# Nanobody substitutions against an MmpS family membrane protein

The target was an MmpS family membrane protein from Streptomyces uncialis.

Target sequence: MPTAEVTYVVTGRGTAEITYRPEGGTGAATVVREAALPWRKSIRLPVGKSPTVAVVLGESGGRAACTVAVRGEHVQRATATGSYGRATCGGERLG

Starting nanobody, numbered sequentially along the chain: QVQLVESGGGLVQAGGSLRLSCAASGYTSSISAMGWFRQAPGKEREGVAAMFYDDGLTLYADSVKGRFTISRDKGKNTVYLQMDSLKPEDTATYYCAAMIDSRTSSNWSHWGQGTQVTVSS

Nothing was measured experimentally: all structures and effects on binding are a model's predictions.

## Round 1: L to K at position 57, S to F at position 106

Together, these substitutions made predicted binding much weaker than for the starting design, which remained the incumbent. The binder's L57, in CDR2, had only grazed target R40, while its S106, in CDR3, lay against target W39 and made a backbone hydrogen bond to it. The variant could not be placed reliably. Charge repulsion from R40 or crowding near W39 could have been responsible.

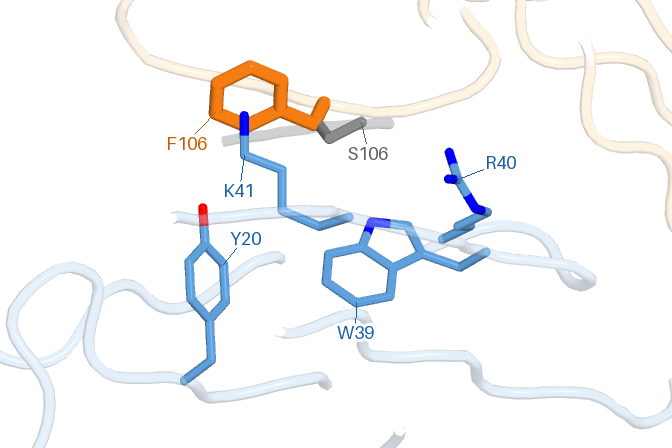
S to F at position 106 (old side chain gray, new orange), with target Y20, W39, R40 and K41 in blue. In every panel, a dashed line is a polar contact in that particular model; some don't hold up in repeat predictions, and the text doesn't count them.

## Round 2: F to L at position 52

This CDR2 substitution was expected to hurt binding badly. The binder's F52 had rested against target R40, and with leucine no dependable complex emerged. An aromatic face can stack on arginine's flat, charged group, so losing the ring was a plausible cause.

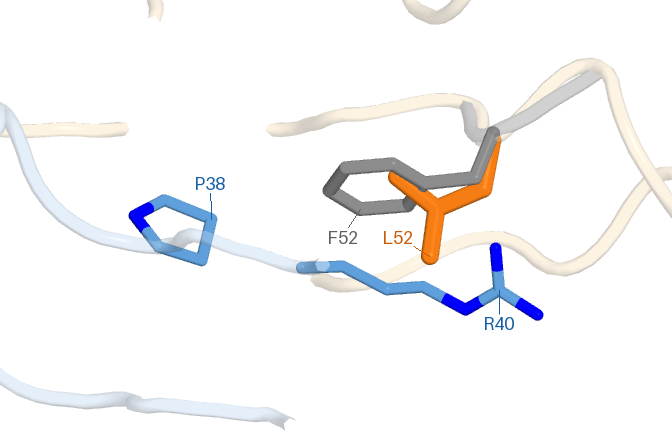
F to L at position 52, overlaid on the incumbent's pose beside target P38 and R40.

## Round 3: F to V at position 52, L to F at position 59, S to F at position 106

Predicted binding was far weaker with these three substitutions. The original residues had met target R40, P38 and W39, respectively, whereas the variant's placement was uncertain. Removing the ring at position 52 may have sufficed, although the effects could not be separated.

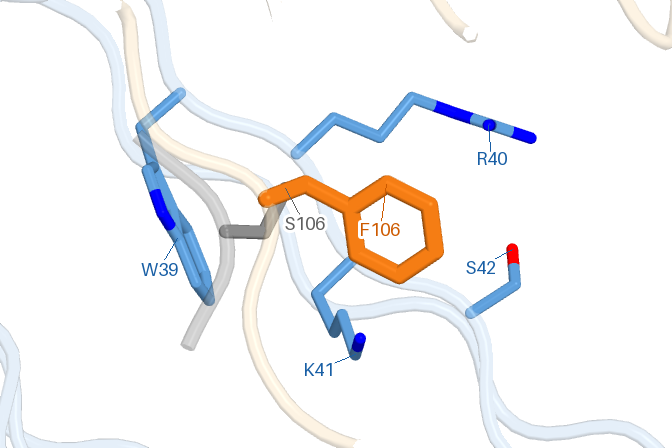
S to F at position 106, overlaid on the incumbent's pose near target W39, R40, K41 and S42.

## Round 4: F to Y at position 52, N to H at position 107

The pair was expected to hurt considerably. In CDR3, N107 had touched target V32 and A35 and hydrogen-bonded to the A36 backbone. No convincing binding arrangement remained. Tyrosine preserved the ring that had faced target R40, so its added hydroxyl, the bulkier histidine or both may have fitted poorly.

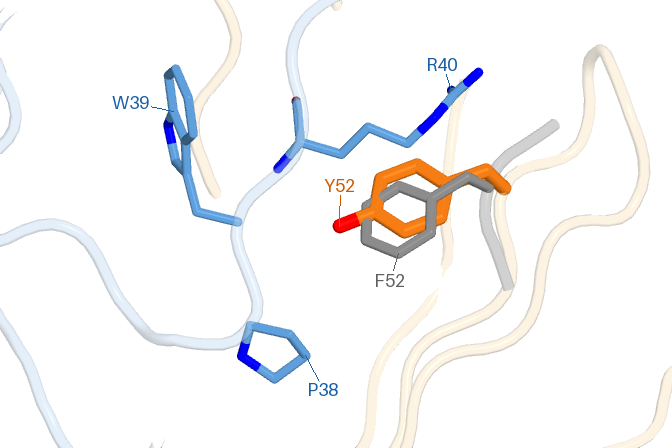
F to Y at position 52, with target P38, W39 and R40.

## Round 5: F to L at position 52, L to K at position 57

These CDR2 substitutions gave much weaker predicted binding. Both positions had bordered target R40, and the variant had no trustworthy placement. Leucine at position 52 had done similar damage alone, leaving the lysine's contribution unknown.

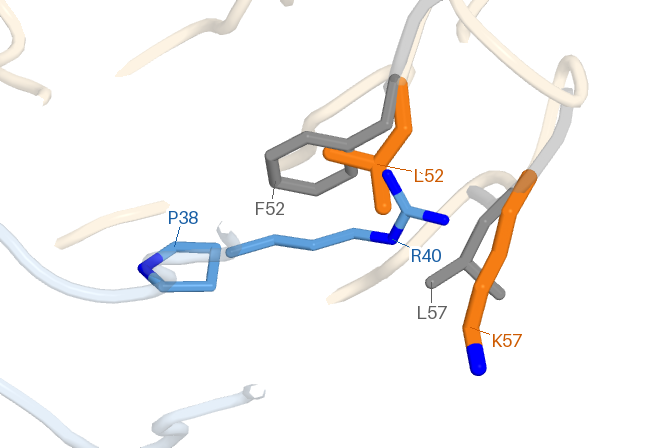
F to L at position 52 and L to K at position 57, overlaid on the incumbent's pose by target P38 and R40.

## Round 6: M to N at position 99, T to S at position 104, S to N at position 106

Predicted binding weakened after these CDR3 changes. The binder's S104 gained a backbone hydrogen bond to target K41, but its N99 lost methionine's packing against target W39, and its N106 only brushed V32 and W39. Reduced contact with the tryptophan probably outweighed the new bond.

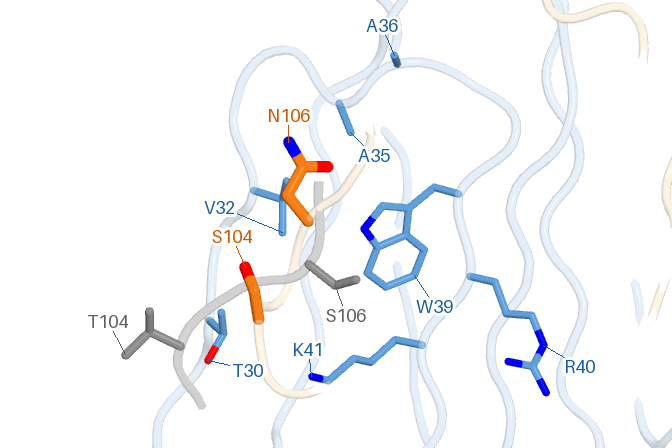
S to N at position 106 and T to S at position 104, near target T30, V32, W39 and K41.

## Round 7: L to Y at position 59

Tyrosine at this CDR2 position was expected to help, and the variant became the incumbent. Leucine had contacted target P38, whereas tyrosine reached T11 as well. Aromatic rings sit well against proline, and the broader packing apparently outweighed a lost hydrogen bond from binder W108 to the target's A36 backbone.

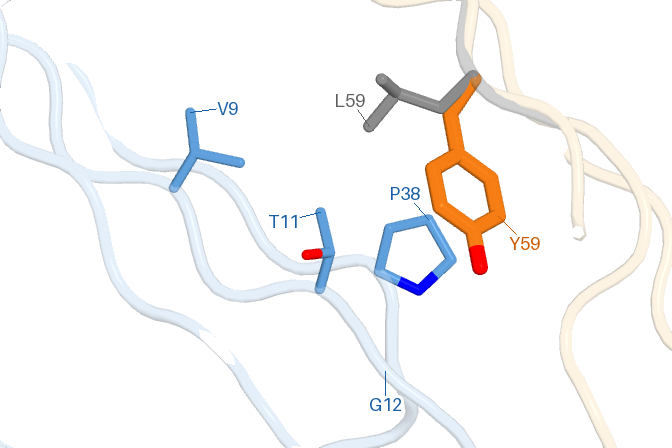
L to Y at position 59, with target V9, T11, G12 and P38.

## Round 8: A to W at position 50

Predicted binding became far weaker with this CDR2 substitution. The small alanine had made only glancing contact with target P38, and the tryptophan variant could not be positioned with confidence. There was probably too little room for so large a ring.

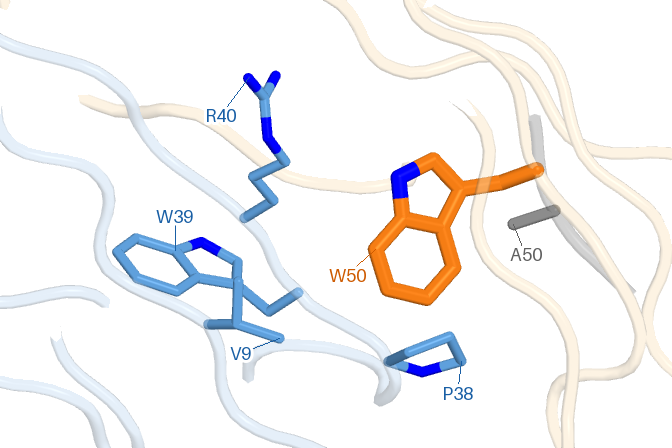
A to W at position 50, with target V9, P38, W39 and R40.

## Round 9: D to N at position 101, S to P at position 102, R to Y at position 103

Rewriting this CDR3 stretch was expected to hurt severely. Target K41 lost its salt bridge to binder D101 and its backbone hydrogen bond with S102, although the new Y103 supplied another. Binder M99 and W111 also parted from target W39 and A36, respectively. Both the missing charge and proline's constraint on the loop were plausible causes.

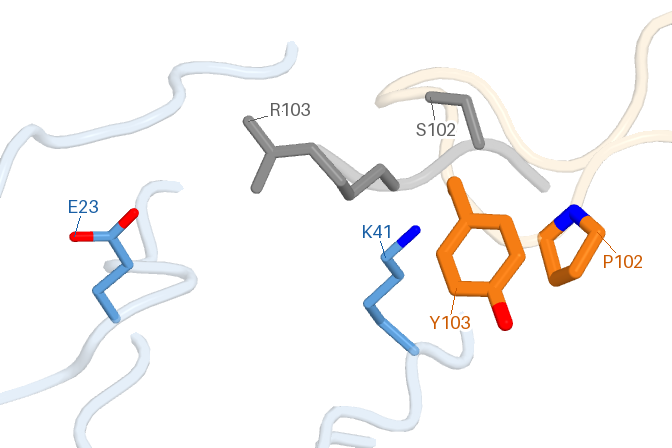
R to Y at position 103 and S to P at position 102, with target E23 and K41.

## Round 10: F to W at position 52, L to V at position 57

Predicted binding was stronger, and both substitutions joined Y59 in the incumbent. Tryptophan kept phenylalanine's contacts with target P38 and R40, while valine settled against R40, where leucine had made no lasting contact. A wider aromatic face and a compact neighbor may have enclosed the arginine better, but neither was tested alone.

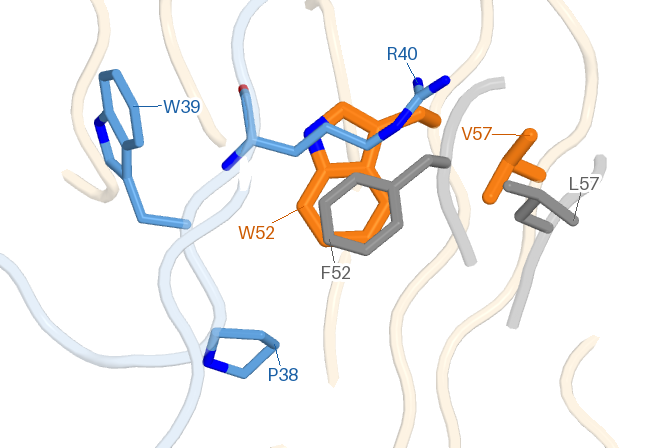
F to W at position 52 and L to V at position 57, with target P38, W39 and R40.

## Round 11: Y to G at position 59, D to R at position 101

This combination left predicted binding much weaker. Glycine gave up the packing against target T11 and P38, and arginine abolished the salt bridge to target K41. Neither new residue engaged the target consistently, as might be expected from removing a side chain and reversing a paired charge.

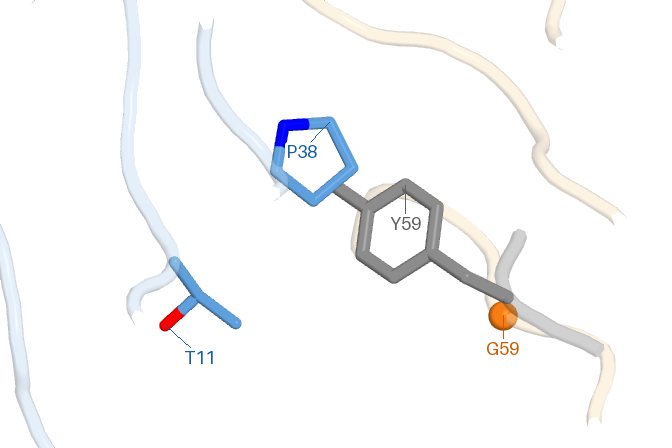
Y to G at position 59, with target T11 and P38.

## Round 12: M to T at position 34, Y to L at position 59, R to G at position 103

Predicted binding was essentially unchanged, so the incumbent stayed. Position 34, in CDR1, had no stable target contact before or after. Leucine kept target P38 but lost T11, and binder F37 slipped off P38. Glycine gained a backbone hydrogen bond to target K41, which may have offset those losses.

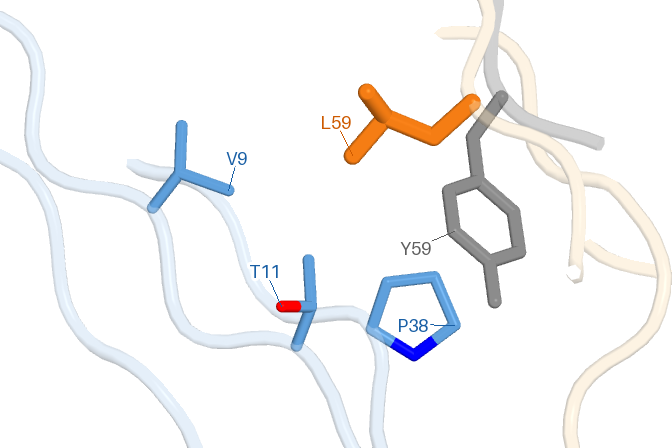
Y to L at position 59, with target V9, T11 and P38.

## Round 13: D to I at position 101, S to V at position 106

These CDR3 substitutions were expected to hurt. Valine retained the backbone hydrogen bond to target W39 and added packing against V32, while binder N107 gained contacts with target E34, A35 and A36. Isoleucine, however, could not form the salt bridge to target K41, a loss that seemed to outweigh the gains.

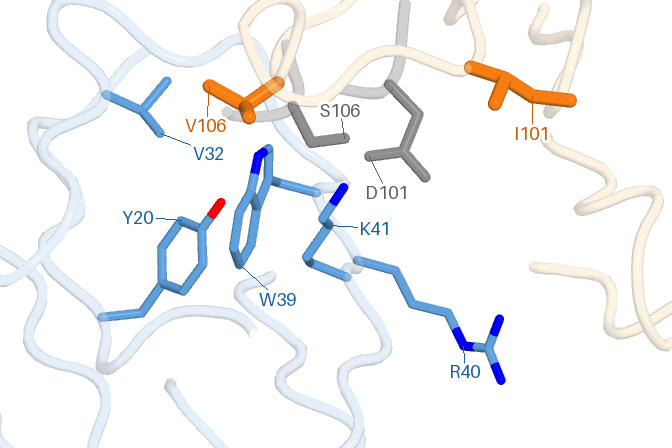
S to V at position 106 and D to I at position 101, near target V32, W39 and K41.

## Round 14: Y to L at position 59, T to Y at position 104, N to Q at position 107

The three changes weakened predicted binding. The binder's Y104 kept a backbone hydrogen bond to target T30, lay against P22 and E23, and hydrogen-bonded to E23. Meanwhile, its L59 and Q107 only skimmed the target, and its W52 lost contact with target P38. Looser packing around that proline may have cost more than Y104 added.

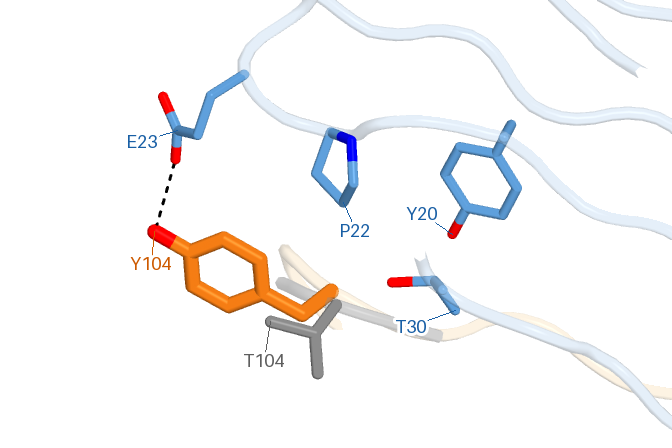
T to Y at position 104, with target Y20, P22, E23 and T30.

## Round 15: Y to N at position 59, S to D at position 106

Predicted binding was weaker with this pair. The new aspartate hydrogen-bonded to target Y20 and formed a salt bridge with K41, but binder D101 lost its own bridge, suggesting that the acids competed for the lysine. Asparagine did not reach target T11, and binder F37 and V57 lost their packing against target P38 and R40, respectively.

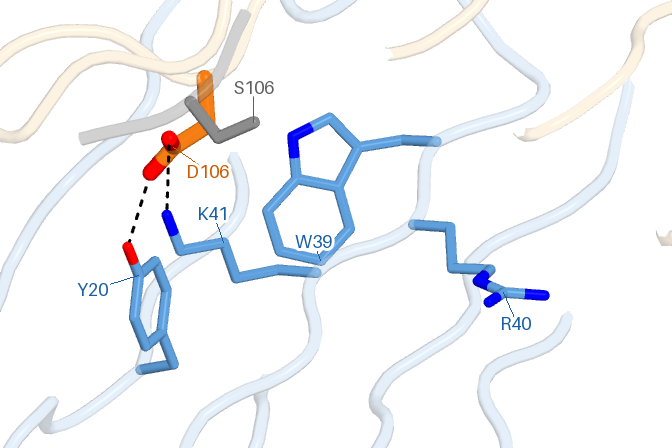
S to D at position 106, with target Y20, W39, R40 and K41.

## Round 16: N to Q at position 107

Alone, this substitution was expected neither to help nor to hurt, and it was not kept. Asparagine had rested on target V32, which the longer glutamine scarcely met. That contact therefore appeared dispensable, and the decline in round 14 more likely involved the other substitutions.

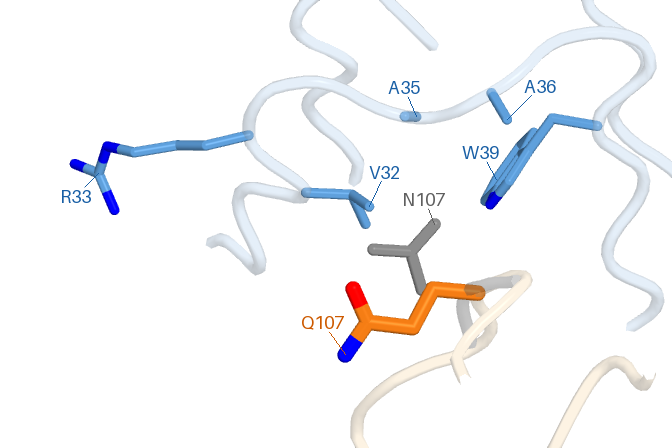
N to Q at position 107, with target V32, R33, A35, A36 and W39.

## Round 17: Y to F at position 53, D to E at position 55, S to Y at position 105

These substitutions strengthened predicted binding, and all three entered the incumbent. Position 53 made no persistent target contact in either form. Glutamate kept the salt bridge to target R40, added packing against it and hydrogen-bonded to S42, despite approaching the like-charged target E5. Tyrosine covered target T30 and V32, whereas serine had hardly reached the surface. Greater reach at position 55, 105 or both could explain the gain.

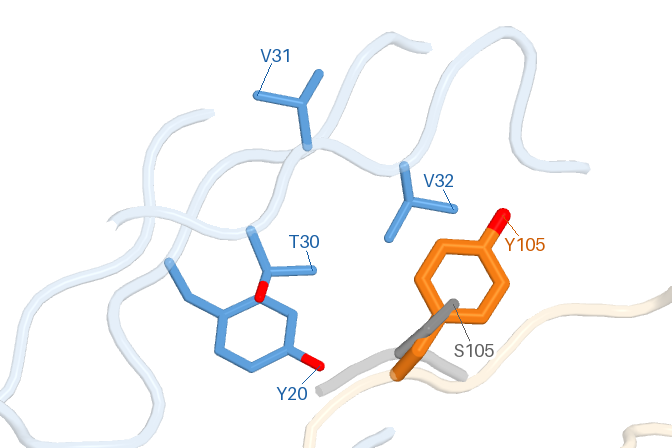
S to Y at position 105, with target Y20, T30, V31 and V32.

## Round 18: Y to D at position 59, Y to F at position 105

The pair was expected to hurt greatly. Aspartate still touched target P38, but phenylalanine left T30 and V32. Binder F37 lost its packing against P38, and binder R45 and T104 lost backbone hydrogen bonds to target G14 and Y20, respectively. A charge against proline, the missing hydroxyl at position 105 or both may have unsettled the wider interface.

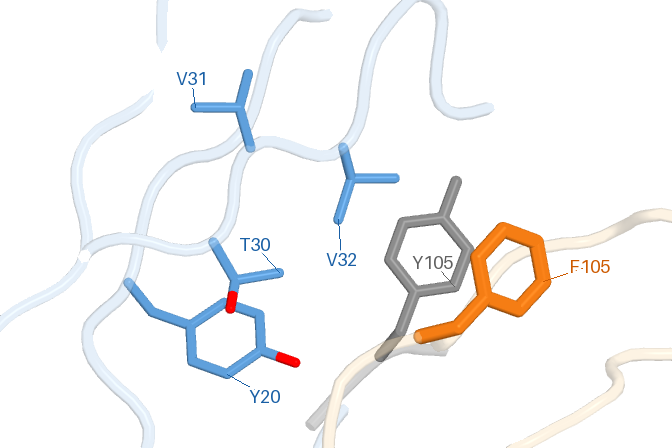
Y to F at position 105, with target Y20, T30, V31 and V32.

## The final design and what the predictions favored

The round 17 design was the best overall, with far stronger predicted binding than the start and a confidently modelled interface. It carried W52, F53, E55, V57, Y59 and Y105.

Final sequence: QVQLVESGGGLVQAGGSLRLSCAASGYTSSISAMGWFRQAPGKEREGVAAMWFDEGVTYYADSVKGRFTISRDKGKNTVYLQMDSLKPEDTATYYCAAMIDSRTYSNWSHWGQGTQVTVSS

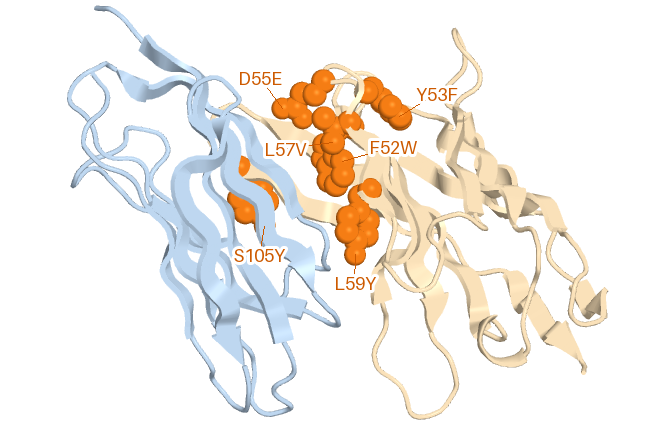
The final complex, with the target pale blue, the binder pale orange and side chains that differ from the start as orange spheres.

Around target P38 and R40, the predictions favored aromatic side chains at binder positions 52 and 59, the preferences best supported by single substitutions. The best design used tryptophan and tyrosine there, with a compact valine at 57 and an acidic glutamate at 55 also meeting R40. Its Y59 no longer packed against target T11, so P38 appeared to be the more durable partner.

In CDR3, they favored methionine at 99 against target W39, aspartate at 101 paired with K41, tyrosine at 105 over T30 and V32, and a small serine at 106, although these positions only ever changed alongside others. The binder's aromatic F37, W108 and W111 covered the target's A36 to P38 stretch but were never varied.

The predictions argued against tryptophan's bulk at position 50, loss of the ring at 52 and, less directly, glycine or small polar residues at 59. Every variant seen to lose the salt bridge between binder D101 and target K41 had weaker predicted binding, even when it gained contacts elsewhere.